Editing a minibinder against ribonuclease VapC

A leucine on a surface loop, in a patch bordered by arginines, marked the site addressed on ribonuclease VapC from Actinomycetota. Every structure and every verdict on binding below came from computation, not from experiment.

Target sequence: MRSFLVTDTTALFASLDRSDQDHAACAALLGSGRGVLIPPTVLTETVQLAHRRGLRTAAGALLGLVLAGEIEVAQIDHEDWARIREPVNRYSDLPLDAVAASVVALAERLGEEEIVTLARRHFAVIRPLHTRTFHLVP

Starting minibinder, 92 residues: QTEAQLNLQDILHLANSAEAIIEWTAEAEEEGSPKAPTYLARVRQKLAEIPELIEEVEAGFARDGASERDRRKLEELKRRYEAYKRFAEERN

Folding the sequences together gives this model.
């Protein structure tokens, strides 16, 4: 039984925004009792997205979930940064960024083969090192 | 896992990657973005690796046998490859 859902910005934001067409699926998955795990890059990006979208209370609510232990923020260590740099450099010509690469690096370090995301394209492009392909949910 | 099964996963990754970049290419074209040709070049790069891997999978199937599931997966990936190849060829 898995204890953590490694989650990116797209799925996390959808779980916080009731108007998102994927809200129900993301909220159900992230509320399933399995732990939610994000890198700090995802936390920052989600807060900024909430601000940009005018979700006035969403940033505070998200930080409250972190403080309550409902969402765990895993640190990005030195080896993770080296791993993040590789796809950022390799795919600098594509609309791929360091946040998606940080989710990959975290999943690899923790041996997690499942990513909670709505941004399937980013995770289809970055090849994981610990398995042949990621399992993307919902 | 057999070598053929590992090669099949490599084809799956390349097909999924090509599909993602195809979607970015089509969006860039709709938006009039000057990046569409760059994305298309990446699609062609991903697709170029697939034919040799298909041959390696088929050789492995002949050598070691293959389940019906693995054979169906290869045939599905071949169909995806041909569709993506056509996408690229229509833009020559």
């Amino acid at each position: 039984m898995r204890s953590f859902l490694v989650t990116d910005t797209t799925a996390l934001f959808a779980s916080l925004d009731r108007s998102d067409q994927d809200h129900a699926a993301c909220a159900a998955l992230l509320g399933s009792g399995r732990g939610v795990l994000i890198p700090p890059t995802v936390l920052t990006e989600t807060v900024q997205l909430a601000h940009r979208r005018g979700l006035r209370t969403a940033a505070g609510a998200l930080l409250g979930l972190v403080l309550a232990g409902e969402i765990e923020v895993a640190q990005i260590d030195h080896e993770d940064w080296a791993r993040i740099r590789e796809p950022v450099n390799r795919y600098s010509d594509l609309p791929l960024d360091a946040v998606a690469a940080s989710v990959v690096a975290l999943a690899e370090r923790l041996g997690e083969e499942e990513i909670v995301t709505l941004a399937r394209r980013h995770f289809a492009v970055i090849r994981p090192l610990h398995t042949r392909t990621f399992h993307l949910v919902p | 896992q057999t070598e053929a099964q590992l090669n099949l996963q490599d084809i799956l990754h390349l097909a999924n990657s090509a599909e993602a970049i195809i979607e970015w290419t089509a969006e860039a074209e709709e938006e009039g973005s000057p990046k569409a040709p760059t994305y298309l070049a990446r699609v062609r790069q991903k697709l170029a690796e697939i034919p040799e891997l298909i041959e390696e999978v088929e050789a492995g199937f002949a050598r070691d046998g293959a389940s019906e599931r693995d054979r169906r997966k290869l045939e599905e990936l071949k169909r995806r490859y041909e569709a993506y190849k056509r996408f690229a060829e229509e833009r020559n």

At the start, binder helix 1 ran past target R132, R127 and R121 and set W24 against the loop leucine, L94. Binder helix 2 lay along target R90 to P95. All edits refer to binder residues.

1. R42Y, in helix 2, sent computed binding up and was kept. The tyrosine gave up the arginine's salt bridge to target D93 but still lay against Y91, D93 and L94, and it hydrogen-bonded to the backbone of D93 as well as R90. A flat ring probably suited this surface better than a flexible charged chain.

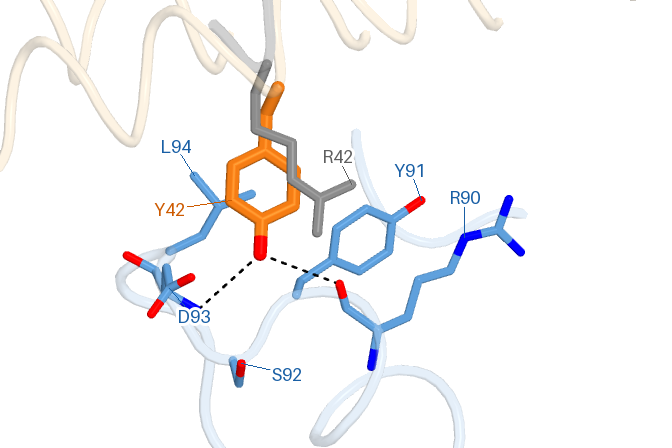
R42Y beside target R90 to L94, with the old side chain gray, the new one orange and target residues blue. Here and below, any dashes link polar atoms that lie close in one sampled model; a bond that most other predictions lack is treated as absent in the text.

2. With L6M, E27H and Y39F, computed binding went down sharply. The old residues had touched target R132, paired with R121 and covered L94 and P95, respectively. The variant could not be placed reliably, so the loss of the acid facing R121 was only a possible cause.

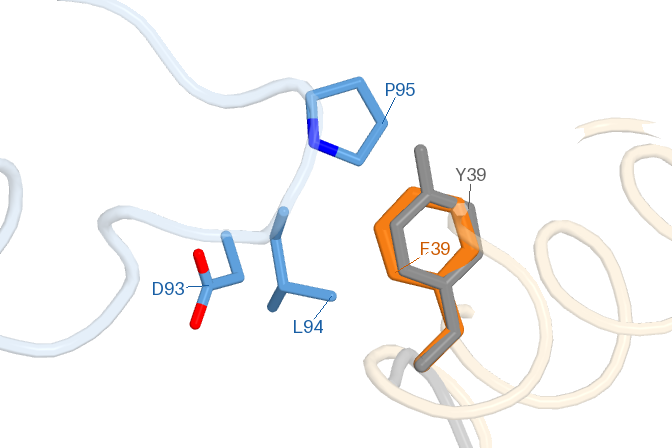
Y39F near target D93, L94 and P95, overlaid on the earlier design's pose.

3. L6V left computed binding about level and was not adopted. The shorter valine only grazed target R132, where the leucine had rested, suggesting that this contact mattered little.

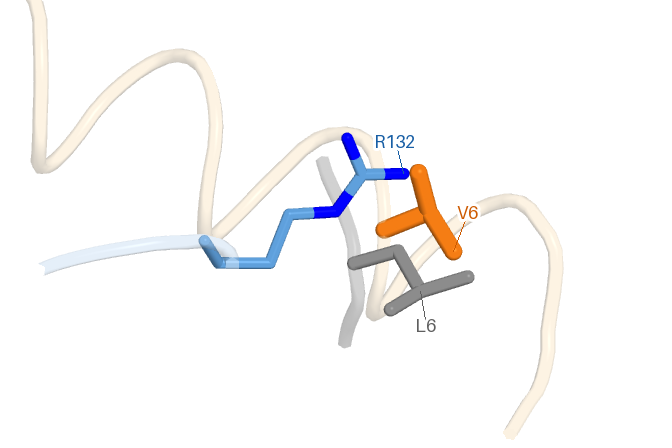
L6V beside target R132.

4. L6Y, E27Q and Y39L made a much poorer predicted binder. Binder Y6 still met target R132, but neutral Q27 lost the salt bridge to R121, and L39 merely brushed D93 and L94. Binder Y42 and K46 also lost some packing, so both lost charge and a looser helix 2 may have contributed.

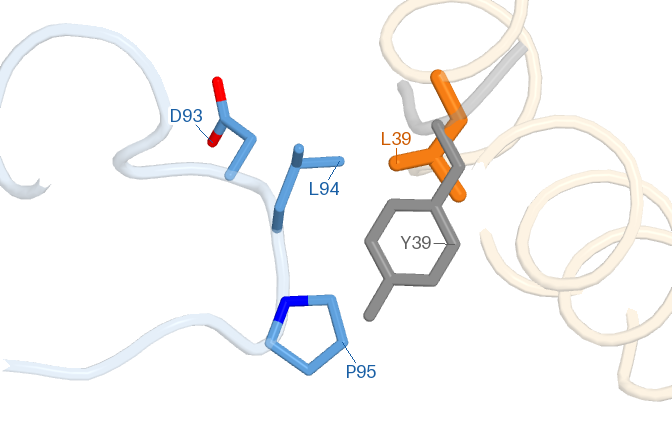
Y39L beside target D93, L94 and P95.

5. Q9E, L12E and H13Y raised computed binding, and all were carried forward. Binder E9 added a salt bridge to target R132, which also gained a backbone hydrogen bond with binder L6. Y13 kept the histidine's contact with target R127 and reached the V125 backbone with a hydrogen bond. Position 12 stayed out of steady contact, making the other edits the likelier contributors, though neither was isolated.

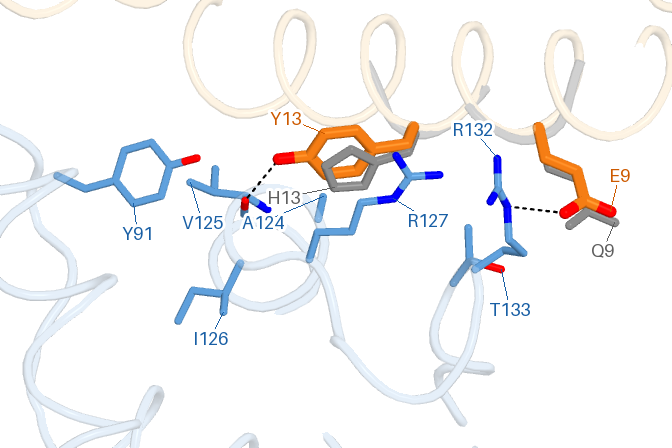
H13Y and Q9E near target V125, R127 and R132.

6. After E9D, S17Y and T38R, computed binding fell steeply. The shorter D9 lost its salt bridge to target R132, while R38 gained one to D93 and Y17 pressed on Y91 and V125. Binder I21 came off target V125 and binder Y39 off P95, hinting that a ring in place of the small serine had disturbed the fit.

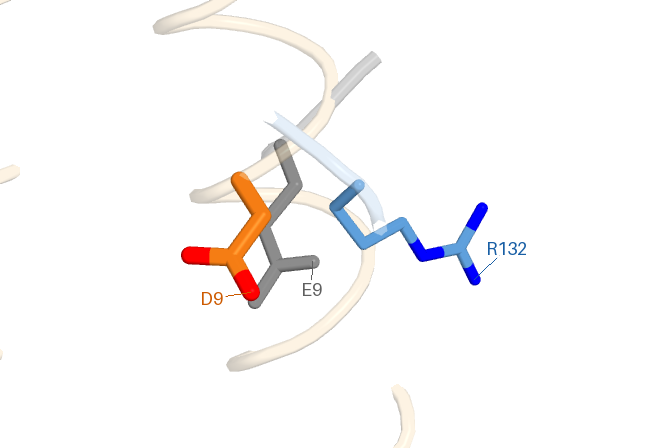
E9D beside target R132.

7. D10W, E27Y and Y39E gave a far poorer predicted binder, with no dependable model of the complex. The edits removed the acids paired with target R127, R132 and R121 and put a charge where a ring had covered L94 and P95. Any of these could have been costly.

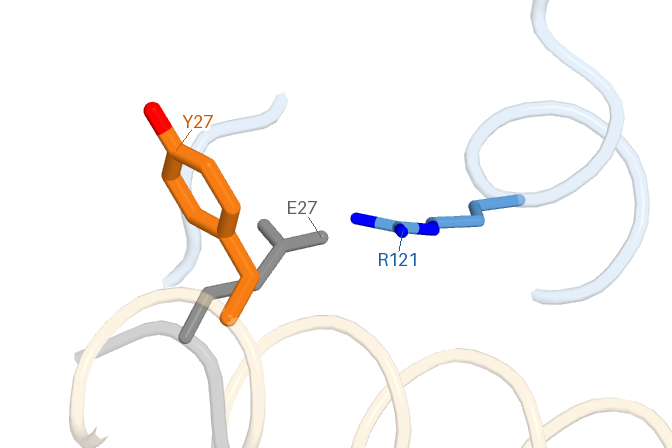
E27Y near target R121, overlaid on the earlier design's pose.

8. E9A, A20V and Y42F brought computed binding down a long way. A9 could not pair with target R132, and F42 lost the tyrosine's backbone hydrogen bonds and its contact with D93. The bulkier V20 reached target V125, while binder I21 and E23 lost packing on V125 and R121, respectively. Crowding at position 20 was plausible but not separable from the rest.

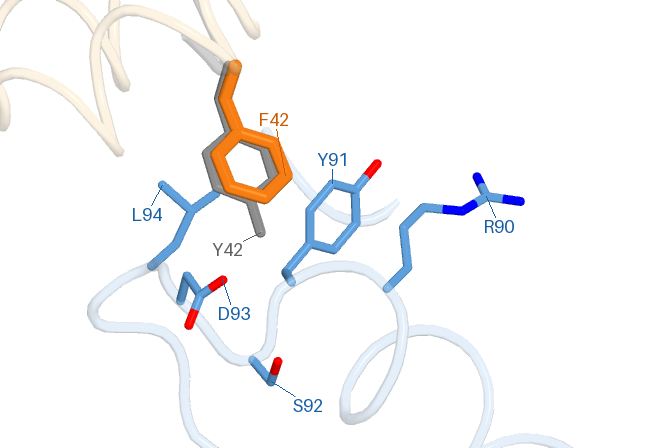
Y42F beside target R90 to L94.

9. The variant with L6I, N16Q and W24R was a much poorer predicted binder and had no trustworthy placement. Binder W24 had nestled among target L94, P95, R121, H122 and V125. An arginine there would remove a broad nonpolar face and bring positive charge near R121, a likelier problem than the mild changes at 6 and 16.

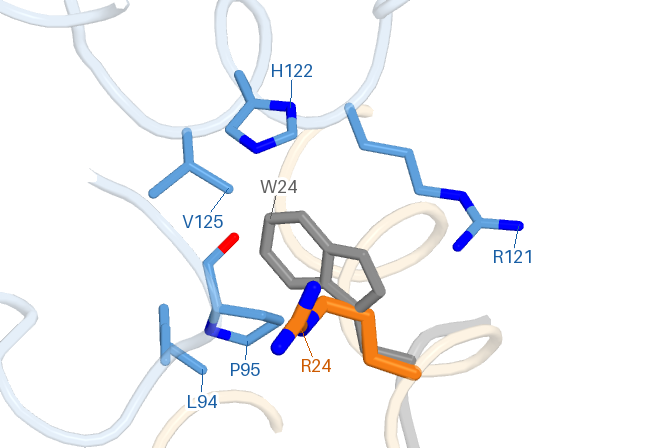
W24R among target L94, P95, R121, H122 and V125, overlaid on the earlier design's pose.

10. With Q1P, E9Y and S17A, computed binding went up, and this became the best design so far. Y9 lay against target R132 without the former salt bridge, A17 skimmed A124 and V125 as the serine had, and position 1 made no lasting contact. Binder L6 and D10 let go of R132, while Y13 gained a hydrogen bond to target Y91 and Y42 one to the S92 backbone. A subtle reseating may have helped, but no single edit could be credited.

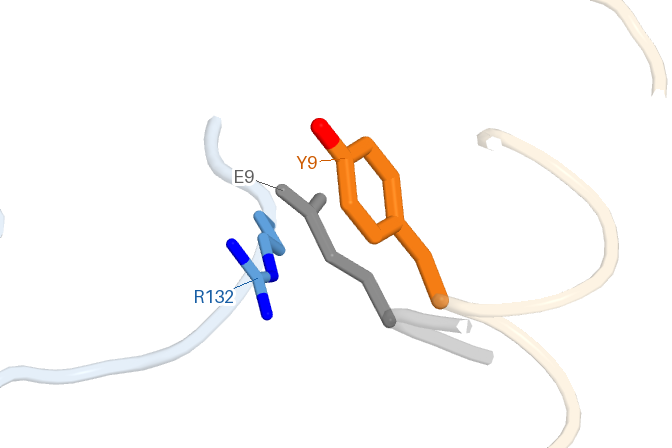
E9Y beside target R132.

11. D10E, Y13W and E27I lowered computed binding greatly. E10 kept the salt bridge to target R127, but W13 traded the tyrosine's hydrogen bonds to Y91 and V125 for one to the A124 backbone. I27 hardly reached target R121, with which the glutamate had paired. The changes at 13 and 27 seemed the more damaging.

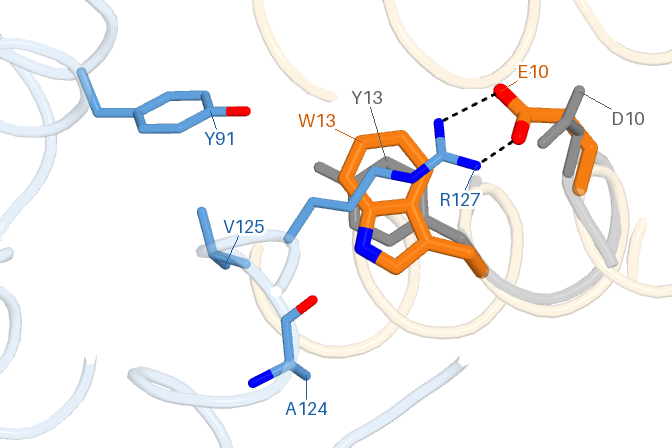
Y13W and D10E near target Y91, A124, V125 and R127.

12. E12K, I21F and E23Q yielded a far poorer predicted binder. K12 made no stable contact, F21 added one with target Y91, and Q23 reduced a salt bridge with R121 to a hydrogen bond. Binder Y13 lost its bond to Y91 and binder Y39 left P95, perhaps because the larger F21 crowded the interface.

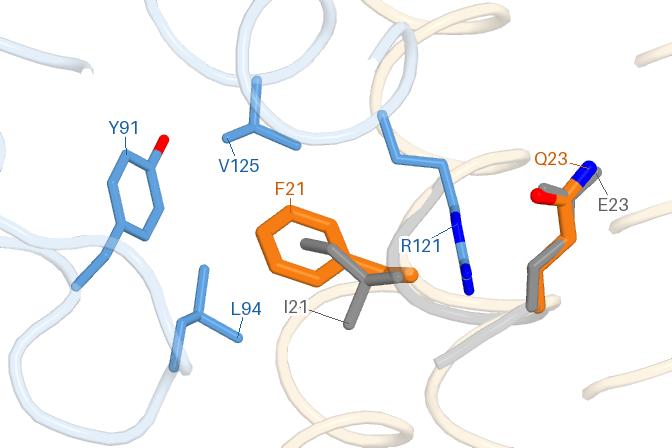
I21F and E23Q near target Y91, L94, R121 and V125.

13. On making A17E, W24F and K46R, computed binding dropped heavily, and the binder's position became uncertain. Phenylalanine would fill less of the tryptophan's space between target L94 and H122, glutamate would put charge near A124 and V125, and arginine might alter the lysine's bond to Y91. Their shares remained unknown.

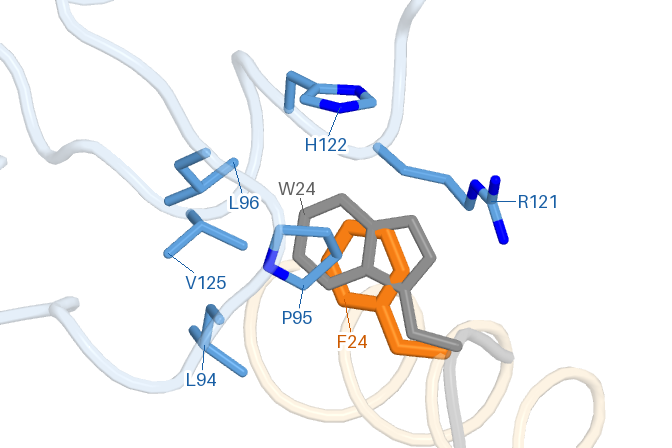
W24F among target L94, P95, R121, H122 and V125.

14. Y42F alone left computed binding essentially unchanged, and Y42 stayed. The phenylalanine lost the hydrogen bonds to the backbone of target R90, S92 and D93 but still covered Y91, D93 and L94. The ring therefore appeared to matter more than the hydroxyl, which cast suspicion on the other edits in variant 8.

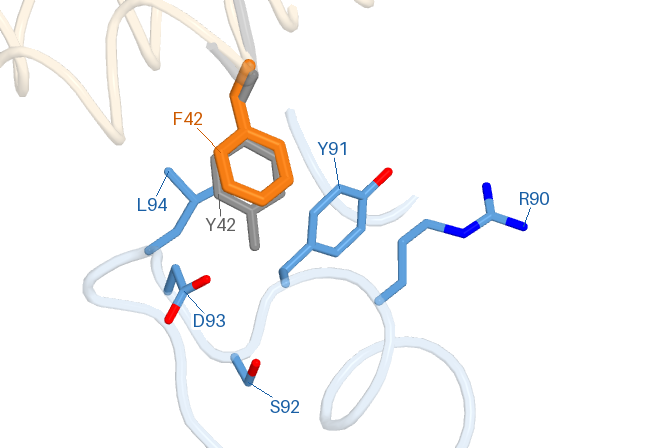
Y42F against target R90, Y91, S92, D93 and L94.

15. E12K, I21Y and Y42R sent computed binding far down. R42 recovered the salt bridge to target D93 but lacked the ring's packing, consistent with variant 1. Y21 still met target L94 and V125, and K12 just reached T133 and H135. Binder Y13 lost its bond to Y91, and binder T38 and Y39 slipped from D93 and P95.

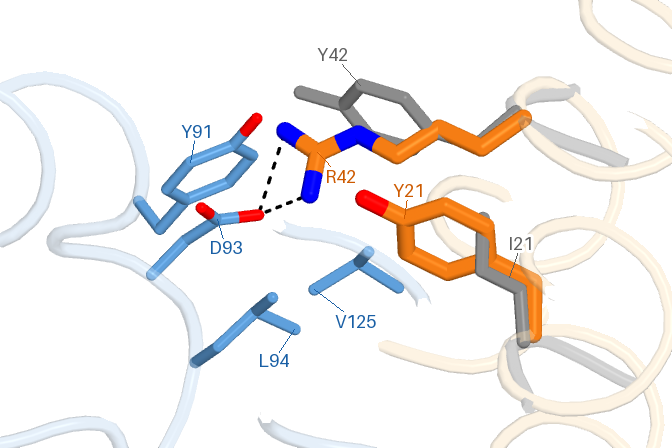
Y42R and I21Y near target Y91, D93, L94 and V125, with the old binder overlaid on the new pose.

16. A17F, I21E and Y39W produced a much poorer predicted binder whose placement was unresolved. A charge in place of the isoleucine on target L94 and V125 was probably unfavorable, and the larger rings at 17 and 39 may not have fitted.

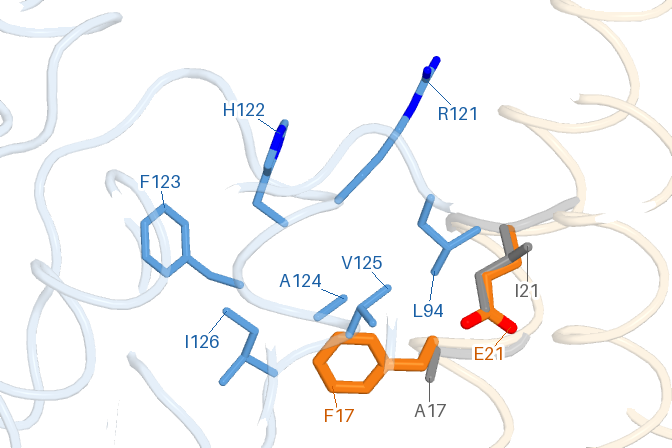
A17F and I21E near target L94, A124 and V125, overlaid on the earlier design's pose.

17. With D10E, Y13N and T38K, computed binding went down. E10 still paired with target R127, and K38 touched D93 as the threonine had. N13 stayed on R127 but bonded to the R132 backbone instead of Y91 and V125. That exchange may have hurt, as may the new closeness of binder K46 to the like-charged R127.

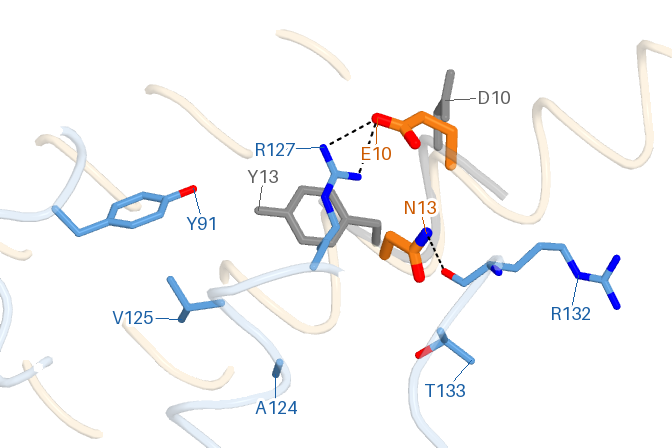
Y13N and D10E near target Y91, V125, R127 and R132.

18. D10Y, Y42N and K46Q cut computed binding severely, and the binder shifted on the target. Y10 touched target R127 without a salt bridge, N42 retained only L94, and Q46 lost hold of Y91. Both helices seemed to have lost anchoring.

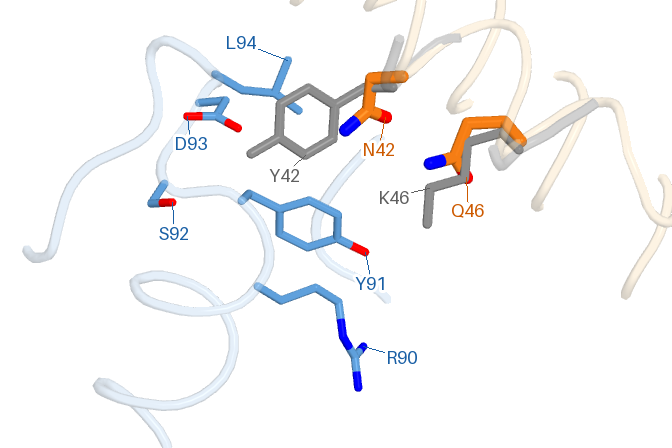
Y42N and K46Q beside target R90 to L94.

19. P1M, Y13F and I21L resulted in a far poorer predicted binder. Position 1 remained free, and L21 still met target L94 and V125. F13 lay on target V125, I126 and R127 but lacked the hydroxyl that had bonded to Y91 and V125. Binder W24 also came off V125, so either the missing hydroxyl or the reshaped side chain at 21 could have been responsible.

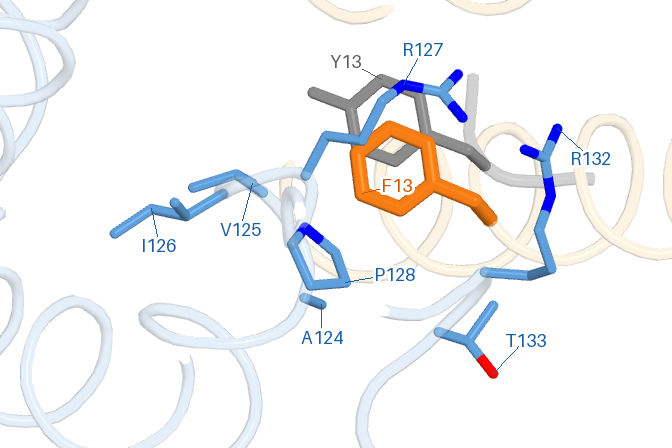
Y13F near target V125, I126 and R127.

The best design overall was variant 10, a far better predicted binder than the start, with a confidently modelled interface. It carried Q1P, Q9Y, L12E, H13Y, S17A and R42Y.

Final sequence: PTEAQLNLYDIEYLANAAEAIIEWTAEAEEEGSPKAPTYLAYVRQKLAEIPELIEEVEAGFARDGASERDRRKLEELKRRYEAYKRFAEERN

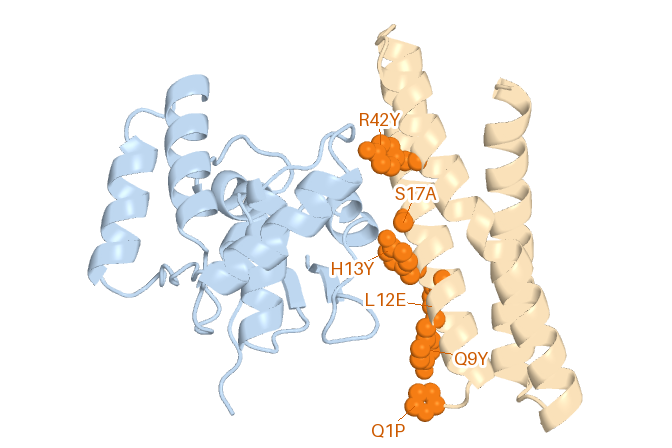
The final complex, with the target pale blue, the binder pale orange and side chains that differ from the start as orange spheres.

The predictions favored a nonpolar center, with binder W24 and I21 over target L94 and V125, Y39 on L94 and P95, and an aromatic ring at 42, either tyrosine or phenylalanine, against Y91, D93 and L94. Around it they favored acids at binder 23 and 27 facing target R121 and at 10 facing R127, a tyrosine at 13 linking target Y91 to the V125 backbone, and a lysine at 46 on Y91. Contacts with target R132 seemed more negotiable. Most of this evidence came from combined edits, but it argued against removing those acids, replacing binder W24, Y13 or Y39, enlarging the small residues at 17 and 20, or adding bulk or charge at 21.